# Fitting a nanobody to a pyridoxamine 5'-phosphate oxidase family protein

How does one binder satisfy a surface that is partly oily and partly polar? Our target, a pyridoxamine 5'-phosphate oxidase family protein from Methanonatronarchaeia, presents a largely hydrophobic helix and loop beside charged side chains and stretches of backbone. Covering hydrocarbon is generally favorable, but burying a polar group without a partner has a cost.

The target sequence: MARLTDELMEFMENNPAELATADKDGVPHVAPKGSVVVVDEDTIAYAEMYPEGRSAQNVRETGKAAVSIVDYPNQKAYMIRGDAELKDEGDSYKKIVEVIEQLPVDLPTPKYAGIIRIKEVINHSVGPEAGEKI

The starting nanobody: EVQLVESGGGLVQAGGSLRLSCAASGFKRSILLTTWYRQAPGKEREWVAAIFFDGALFYADSVKGRFTISRDNSKNTVYLQMNSLKPEDTAVYYCNVFTLGVSGSISNYWGQGTQVTVSS

The two are predicted to dock like this:
Amino acid sequence: MARLTDELMEFMENNPAELATADKDGVPHVAPKGSVVVVDEDTIAYAEMYPEGRSAQNVRETGKAAVSIVDYPNQKAYMIRGDAELKDEGDSYKKIVEVIEQLPVDLPTPKYAGIIRIKEVINHSVGPEAGEKI
Amino acid sequence: EVQLVESGGGLVQAGGSLRLSCAASGFKRSILLTTWYRQAPGKEREWVAAIFFDGALFYADSVKGRFTISRDNSKNTVYLQMNSLKPEDTAVYYCNVFTLGVSGSISNYWGQGTQVTVSS
């Protein structure tokens, strides 16, 4: 079972993330996610502000998602993929809502949290470790 | 080193336009929200427009239809296009950035501000 290490969590803390999803026909969609948080060593979450958007539709259709995290100056990158779902309740959802509610503007409460249960972590860094699973 | 640099302020007649820029550099964390605030003399600082990381846009009622916030990711710059300016828009305009850590912690950063003066 793939798990987040302390080193990967620190990497994620310092670098932006992109969310990848696909529909039933395999058509991909990629969107930036500034709201990715670690729930525990095998679970990450993000705010889903657009319940009728492409990423949300894809997760509902296929139950899969991946996140790419890249540090271009240091030529390091990781992909995290897993089973995904949208939830409007539970601890992961509550954590996401608490984050959004701290912001100073009147944002709508997120309809869902996107929750990814990690199945695979791949090193995408430039170098001899490219493609290695963690 | 995190830096937020505002520019584009100045003196303009009522009904005129200005474009403010907020150039961000040195951020290591994902930017969650970029917000323009303003503060008129003797008033509390208030937000006027914001852009969420996913592109969602938010406006205070006092500026809806007149102000437009936008982002150029290639330049790490957020803009505020201010049209149909009124004397009551006179203020120092500040750029603010919120970042989110993977633990769920939030940090925020402020620029130094740029003066906008609208004459009647």

Residues are numbered sequentially along each chain, without an antibody numbering scheme. Every structure and outcome here is computed, and none is measured in an experiment.

At the start, the binder's CDR1 runs from the target's E13 and N14 across to its L103–V105 stretch. CDR2 covers target P32–S35, M49 and L107, while CDR3 lies against target V37, V38 and V99. Each candidate is compared with the parent sequence, the best design so far, and all swaps are in the binder.

## R29N and G104F

What happens when CDR1 gives up an arginine and CDR3 gains a ring? R29N with G104F ranks far lower. The parent's R29 forms a salt bridge with target E13, and its G104 only grazes target V37 and V99. The candidate cannot be placed reliably, so lost charge and added bulk are both just possible causes.

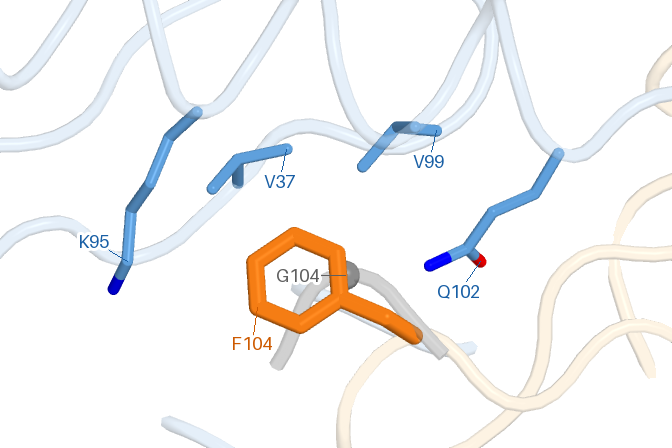
G104F is shown near target V37, K95, V99 and Q102, with the old residue in gray, the new in orange and the target's residues in blue. Throughout, dashed lines are the polar contacts of just the one model drawn; the text counts only contacts that most of the models share.

## R29F, S30T and D54W

How do R29F, S30T and CDR2's D54W fare? They are predicted to weaken binding greatly. The original side chains meet the target's E13, G34 and Y50, respectively. Phenylalanine and tryptophan cannot supply the charges they replace, but the model finds no dependable pose in which to examine them.

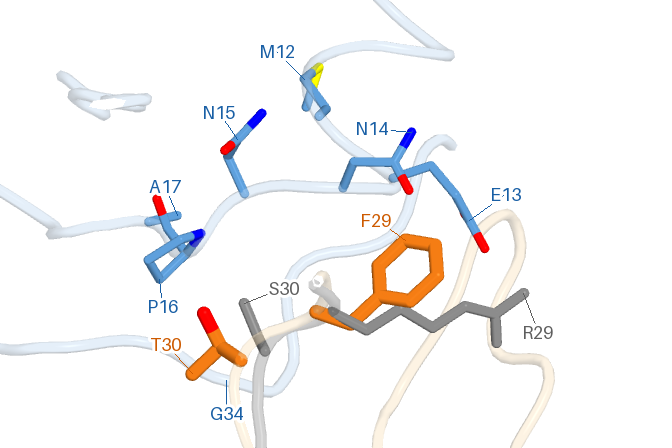
S30T and R29F are laid onto the earlier design's pose, near target E13, N14 and G34.

## L33I and G104L

Can CDR1 take a leucine isomer while CDR3 takes a leucine? L33I with G104L ranks lower. Binder L33 rests against target L103, P104 and V105, and isoleucine branches closer to the backbone, which could alter that fit. Leucine at 104 also needs more room than glycine. With the pose uncertain, neither explanation is established.

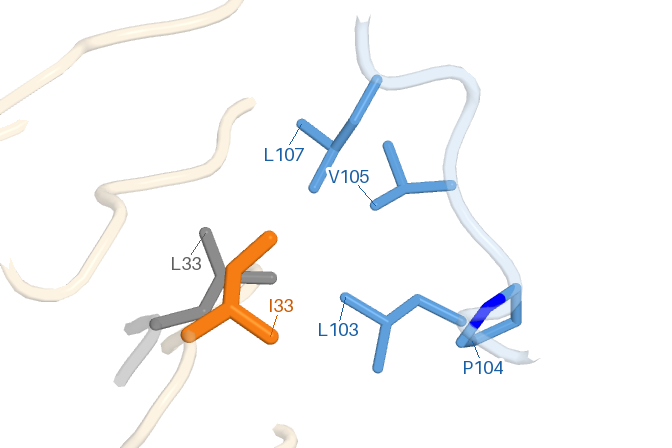
L33I is shown beside target L103, P104, V105 and L107.

## L32Y and G101I

Is there room for L32Y in CDR1 and G101I in CDR3? This candidate ranks much lower. The parent's L32 touches target S35 and L103, while its G101 skims target E13, V36 and V37. Both swaps add volume, so crowding is plausible, though no trustworthy arrangement emerges to confirm it.

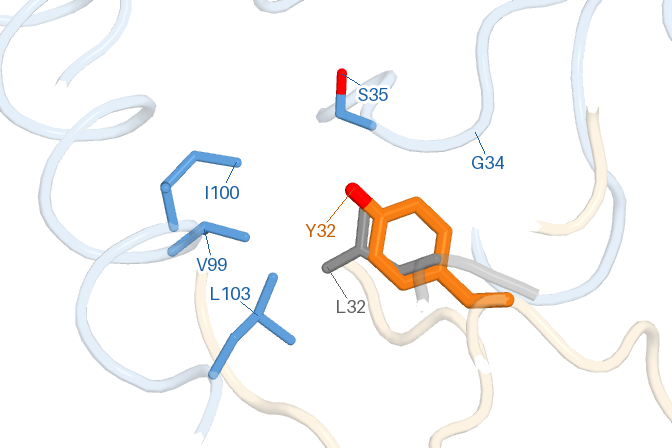
L32Y is shown near target G34, S35, V99 and L103.

## A50Y, F58Y and I106V

What about two tyrosines in CDR2 and a shorter side chain in CDR3? A50Y, F58Y and I106V are predicted to strengthen binding, and they enter the parent sequence.

Binder A50 scarcely reaches target V105. Tyrosine there lies against V105 and L107 and hydrogen-bonds to the backbone of target D106, a sensible pairing for a hydrophobic loop with accessible backbone. Elsewhere contact shrinks: binder Y58 keeps target L107 but loses P108, binder V106 keeps target Q102 but loses V99, and framework Y37 and W47 leave the loop. The new ring at 50 is the likeliest contributor, although it is not tested alone.

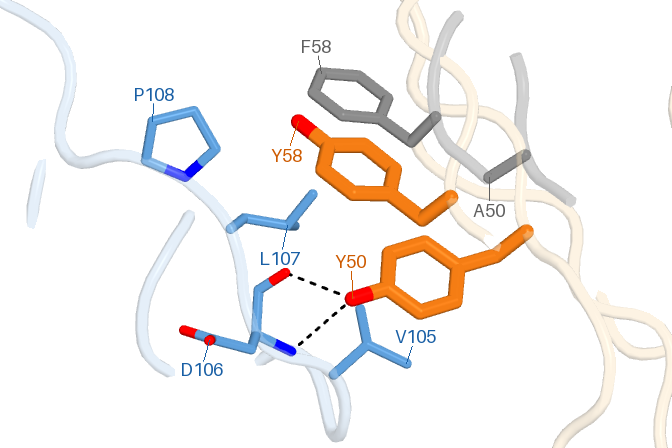
F58Y and A50Y are shown along target V105, D106, L107 and P108.

## S30H, D54E and F98N

What follows from S30H, D54E and CDR3's F98N? The candidate ranks far higher and becomes the parent sequence.

Serine 30 meets target G34, whereas histidine nestles against target P16, P32 and K33 and hydrogen-bonds to E18 and the A17 backbone. Its polar ring seems suited to this mixed patch. Binder E54, longer than aspartate, forms a salt bridge with target K33, and its backbone bonds to target Y50. Binder N98 keeps the phenylalanine's contacts with target L103 and P104. Meanwhile, binder R29 trades its salt bridge for hydrogen bonds to the backbone of target M12 and V36. The three swaps share the credit.

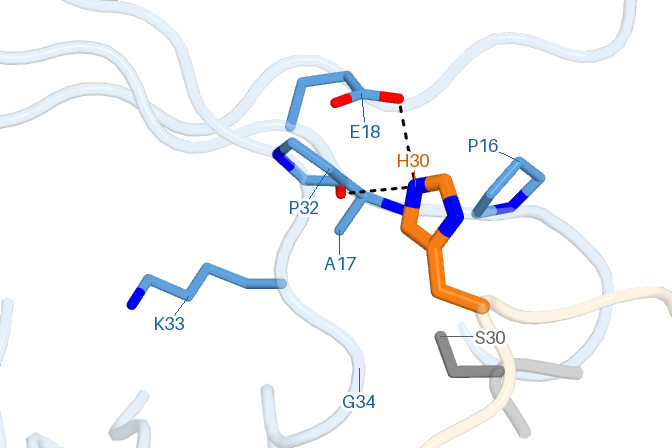
S30H is shown among target P16, A17, E18, P32 and K33.

## Y50A, F53L and T99V

Suppose CDR2 sheds two rings through Y50A and F53L, with T99V in CDR3: what then? Binding is predicted to weaken. Alanine 50 retains target V105 but loses D106 and L107. Leucine 53 still covers target P32 and adds K33, while binder position 99 has no lasting contact either way. The missing tyrosine is the most apparent cost.

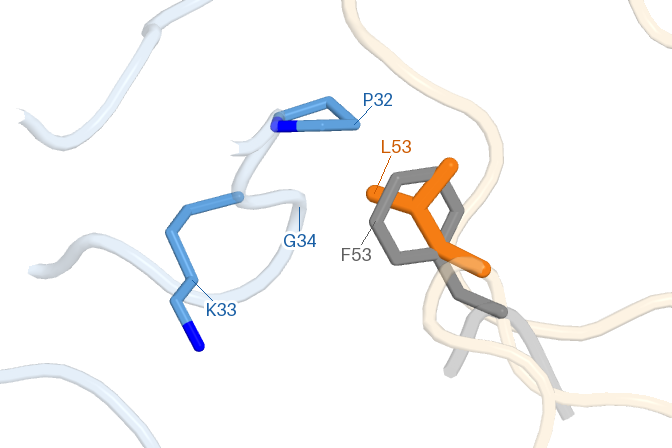
F53L is shown beside target P32, K33 and G34.

## L33Y, Y58F and L100F

Does the interface accommodate L33Y, Y58F and CDR3's L100F? Together they rank far lower. In the parent, L33 meets target L103–V105, Y58 meets target L107 and P108, and L100 sits against target S35, V37 and V99. Replacing both leucines with rings may overfill the interface, but the candidate's position is too uncertain to say.

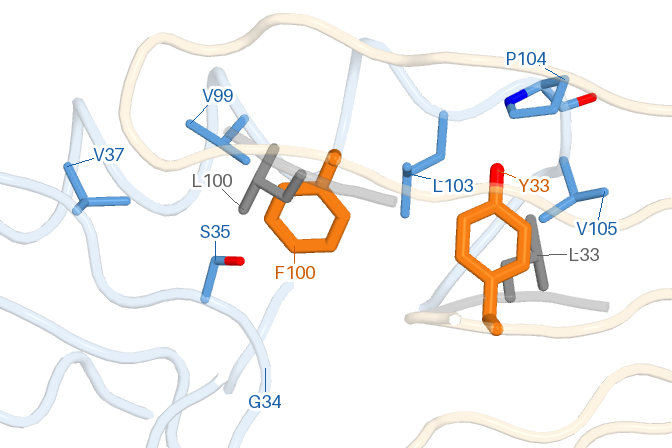
L100F and L33Y are shown near target S35, V37, V99 and L103–V105.

## K28R, Y58R and L100F

How does L100F do alongside K28R and Y58R? This combination ranks lower. Binder R28 adds hydrogen bonds at target N14 and N15 and a salt bridge to D71. Binder F100 leaves target V37 and reaches I100 and L103. Binder R58, however, loses target L107 and only brushes P108. That loss, or the bulk at 100, may outweigh the new bonds.

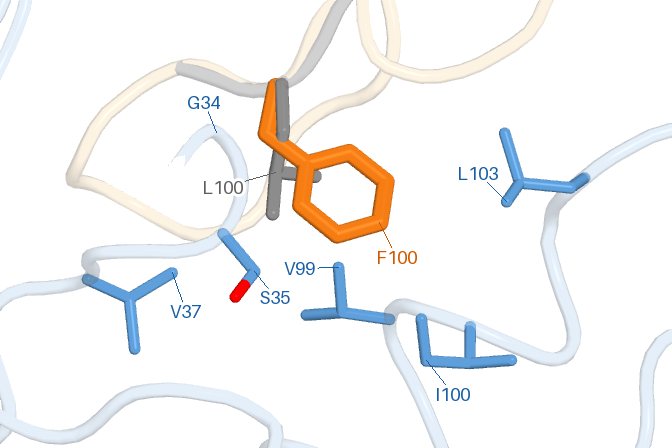
L100F is shown among target S35, V37, V99, I100 and L103.

## R29K, L100Y and S103N

What if R29K keeps the positive charge, while L100Y and S103N change CDR3? The prediction is much weaker binding. Lysine still touches target E13 but lacks arginine's bonds to the M12 and V36 backbone. Binder Y100 bonds to the backbone of target G34 and V36 while leaving V99, and binder 103 stays marginal. Binder H30 also loses its hydrogen bonds, suggesting that the new contacts come at CDR1's expense.

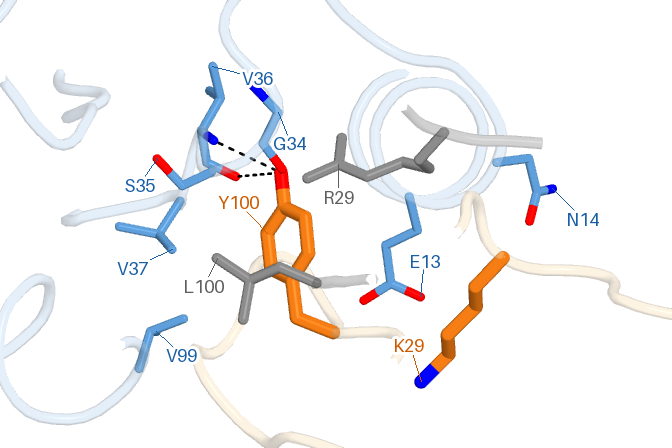
L100Y and R29K are shown near target E13 and G34–V37.

## H30F and N98I

Can hydrophobic side chains stand in for polar ones? H30F with N98I ranks far lower. Phenylalanine still meets target P16 and P32, but cannot reproduce histidine's hydrogen bonds to A17 and E18. Isoleucine 98 touches target L103 and P104 just as asparagine does. The contrast suggests that position 30 needs more than a ring.

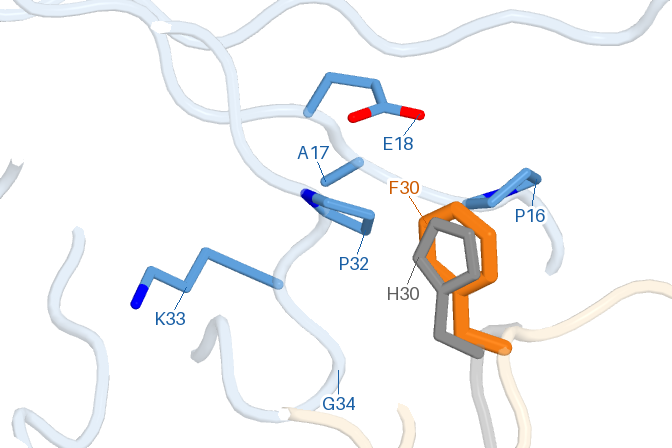
H30F is shown among target P16, A17, E18 and P32.

## Y50A and V102T

What does Y50A do when paired with V102T in CDR3? The pair is predicted to weaken binding sharply. Binder T102 preserves valine's contacts with target M12, E13 and V38 and adds a hydrogen bond to E13. Alanine 50, though, gives up target D106 and L107, and binder R29 returns to a salt bridge in place of its backbone bonds. The hydroxyl's new bond apparently cannot compensate.

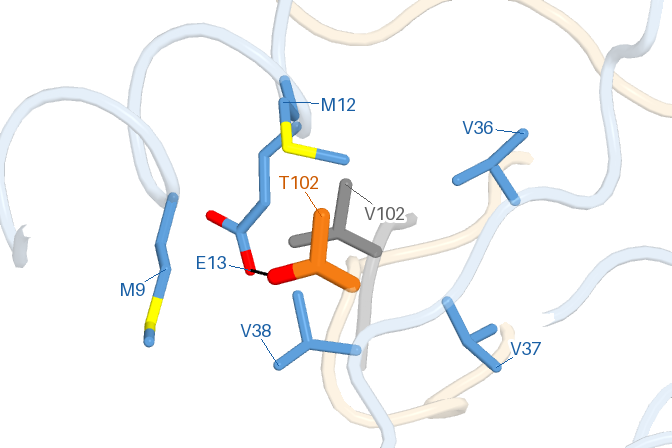
V102T is shown beside target M12, E13 and V38.

## F53Y, S103D and G104N

Is more polarity welcome through F53Y, S103D and G104N? The candidate ranks much lower. Binder Y53 spreads from target P32 onto P16, K33 and G34, and binder N104 reaches target V99 and bonds through its backbone to Q102. Binder D103 sits near the like-charged target E13, and binder R29 slips from M12 and E13 toward N14. Repulsion or this shift could matter, but the contacts give no clear explanation.

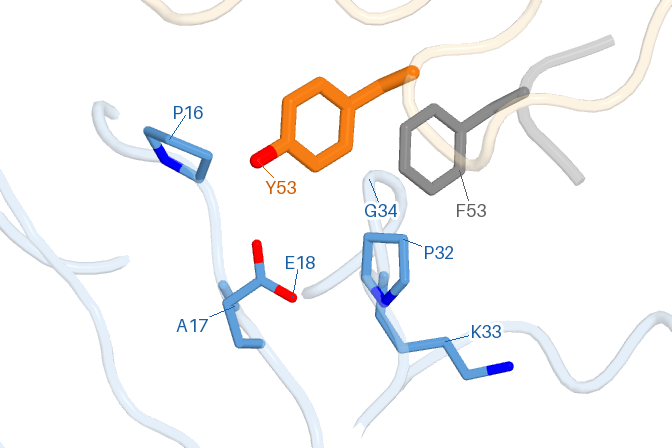
F53Y is shown near target P16, P32, K33 and G34.

## H30V, F53S and L100Y

What if H30V and F53S remove two rings while L100Y adds one? Predicted binding is far weaker. Valine 30 touches target N15 and P16 but cannot make histidine's hydrogen bonds, and serine 53 abandons target P32. Tyrosine 100 again bonds to the backbone of target G34 and V36, and again binder R29 loses its hold on the M12 and V36 backbone. The two side chains may compete for V36.

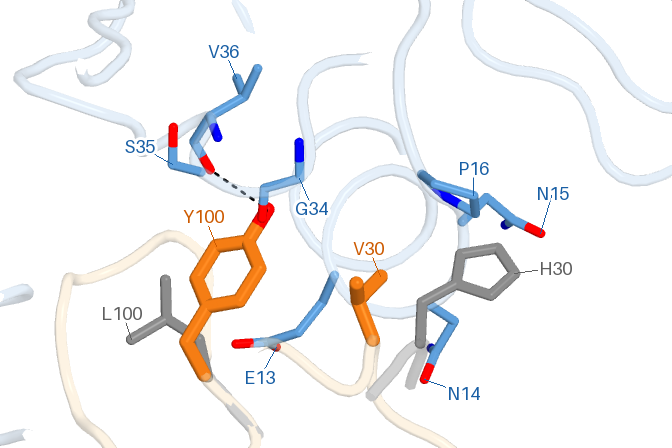
H30V and L100Y are shown near target N15, P16 and G34–V36, with the old binder laid onto the new pose.

## L100A and N108S

What comes of trimming CDR3 with L100A and N108S? The candidate ranks higher, and both swaps pass into the parent sequence.

Alanine gives up leucine's contacts with target S35 and V37 and only grazes G34 and V99. Binder 108 has no persistent contact before or after. Yet the backbones of binder G104 and V106 now hydrogen-bond to target Q102, and V106 reaches target V99. A smaller residue at 100 may let CDR3 settle against the helix, consistent with the lower ranks of every candidate carrying a ring there. An indirect contribution from N108S remains possible.

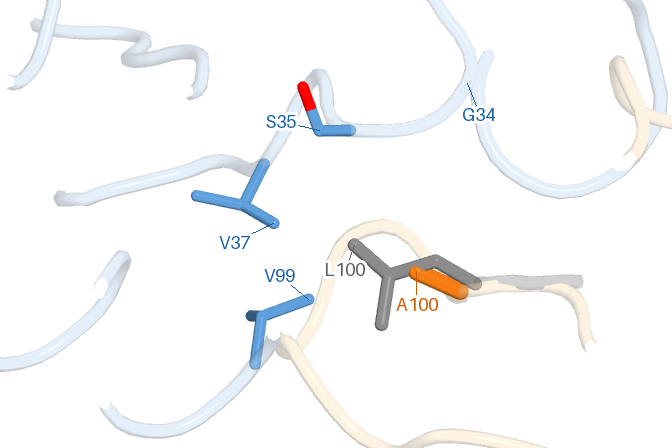
L100A is shown near target G34, S35, V37 and V99.

## H30D, Y50A and S107T

Where do H30D, Y50A and CDR3's S107T leave us? They are predicted to weaken binding. Aspartate 30 keeps target P16 and the bond to the A17 backbone, but loses P32, K33 and E18, whose negative charge it shares. Alanine 50 again loses target D106 and L107, although binder framework residues move onto P104 and V105. Binder 107 stays clear of the target, so the other two swaps are likelier causes.

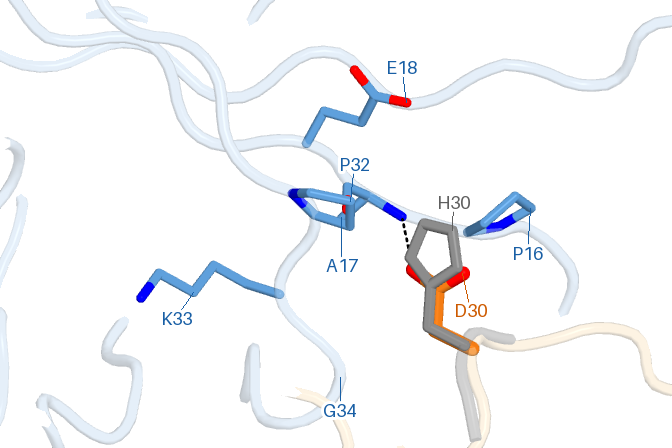
H30D is shown among target P16, A17, E18, P32 and K33.

## R29I, G101A and G104S

How does R29I fare with two small additions, G101A and G104S? This candidate ranks far lower. Isoleucine's side chain cannot replace arginine's bonds to the backbone of target M12 and V36. Both binder glycines lie near the target, with G104 bonding to Q102, and their flexibility may help shape CDR3. No convincing pose is found, so these remain inferences.

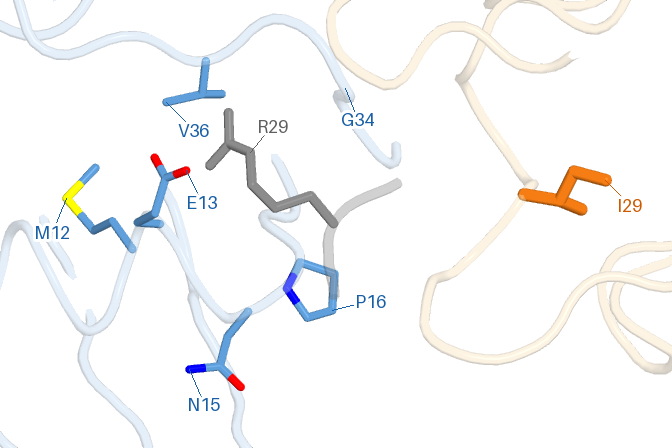
R29I is laid onto the earlier design's pose, near target M12, E13 and V36.

## Y50F and E54F

What do two phenylalanines bring to CDR2? Y50F with E54F is predicted to weaken binding substantially. Binder F50 still covers target V105 and L107 but, lacking a hydroxyl, loses the bond to the D106 backbone. Binder F54 moves onto target P32 and forfeits the K33 salt bridge. Binder R29 loses its backbone bonds too. Hydrophobic contact alone seems insufficient, though we cannot apportion the loss.

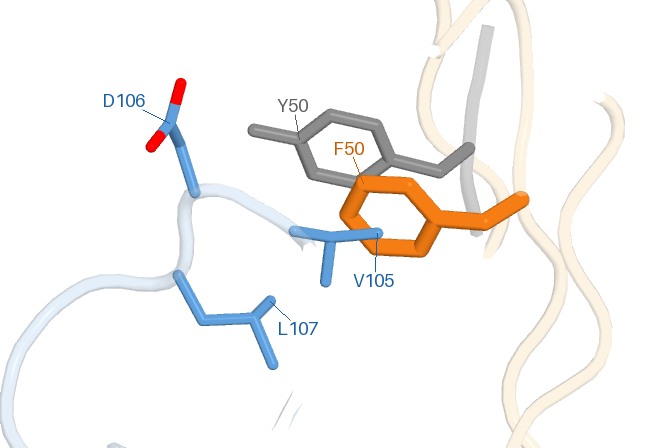
Y50F is shown beside target V105, D106 and L107.

## What the target asks of a binder

The best design carries S30H, A50Y, D54E, F58Y, F98N, L100A, I106V and N108S. It ranks far higher than the start, and its interface is modelled with confidence.

The final sequence: EVQLVESGGGLVQAGGSLRLSCAASGFKRHILLTTWYRQAPGKEREWVAYIFFEGALYYADSVKGRFTISRDNSKNTVYLQMNSLKPEDTAVYYCNVNTAGVSGSVSSYWGQGTQVTVSS

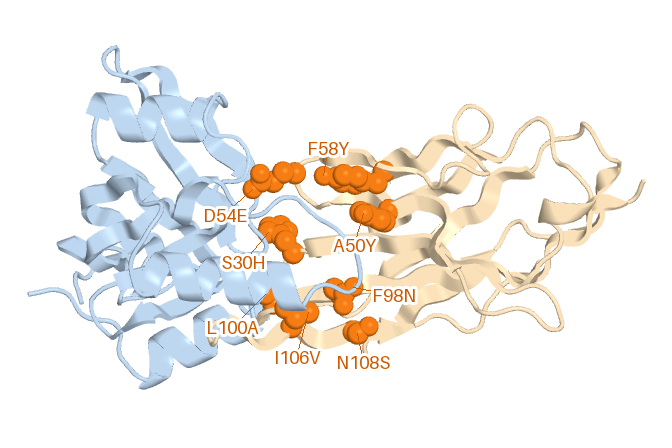
The whole final complex is shown with the target in pale blue, the binder in pale orange and the side chains that differ from the start as orange spheres.

So what do the predictions favor, bearing in mind that swaps always come in groups? On the polar side, they favor arginine at binder 29 to reach the backbone of target M12 and V36, histidine at 30 to meet target P16, A17 and E18, and glutamate at 54 opposite target K33.

Along the target's L103–L107 loop, they favor leucines at binder 32 and 33 and aromatic rings at 50, 52 and 58, with tyrosine at 50 also bonding to the backbone. Binder F53 covers target P32. In CDR3, V102 pairs backbones with target V38, while a small residue at 100 and glycines at 101 and 104 appear to leave room for a close approach to the target.

The predictions disfavor bulk at those small CDR3 positions and the removal of hydrogen-bonding groups at binder 29, 30, 50 and 54. They also caution against prizing a new contact that comes at the expense of those already in place.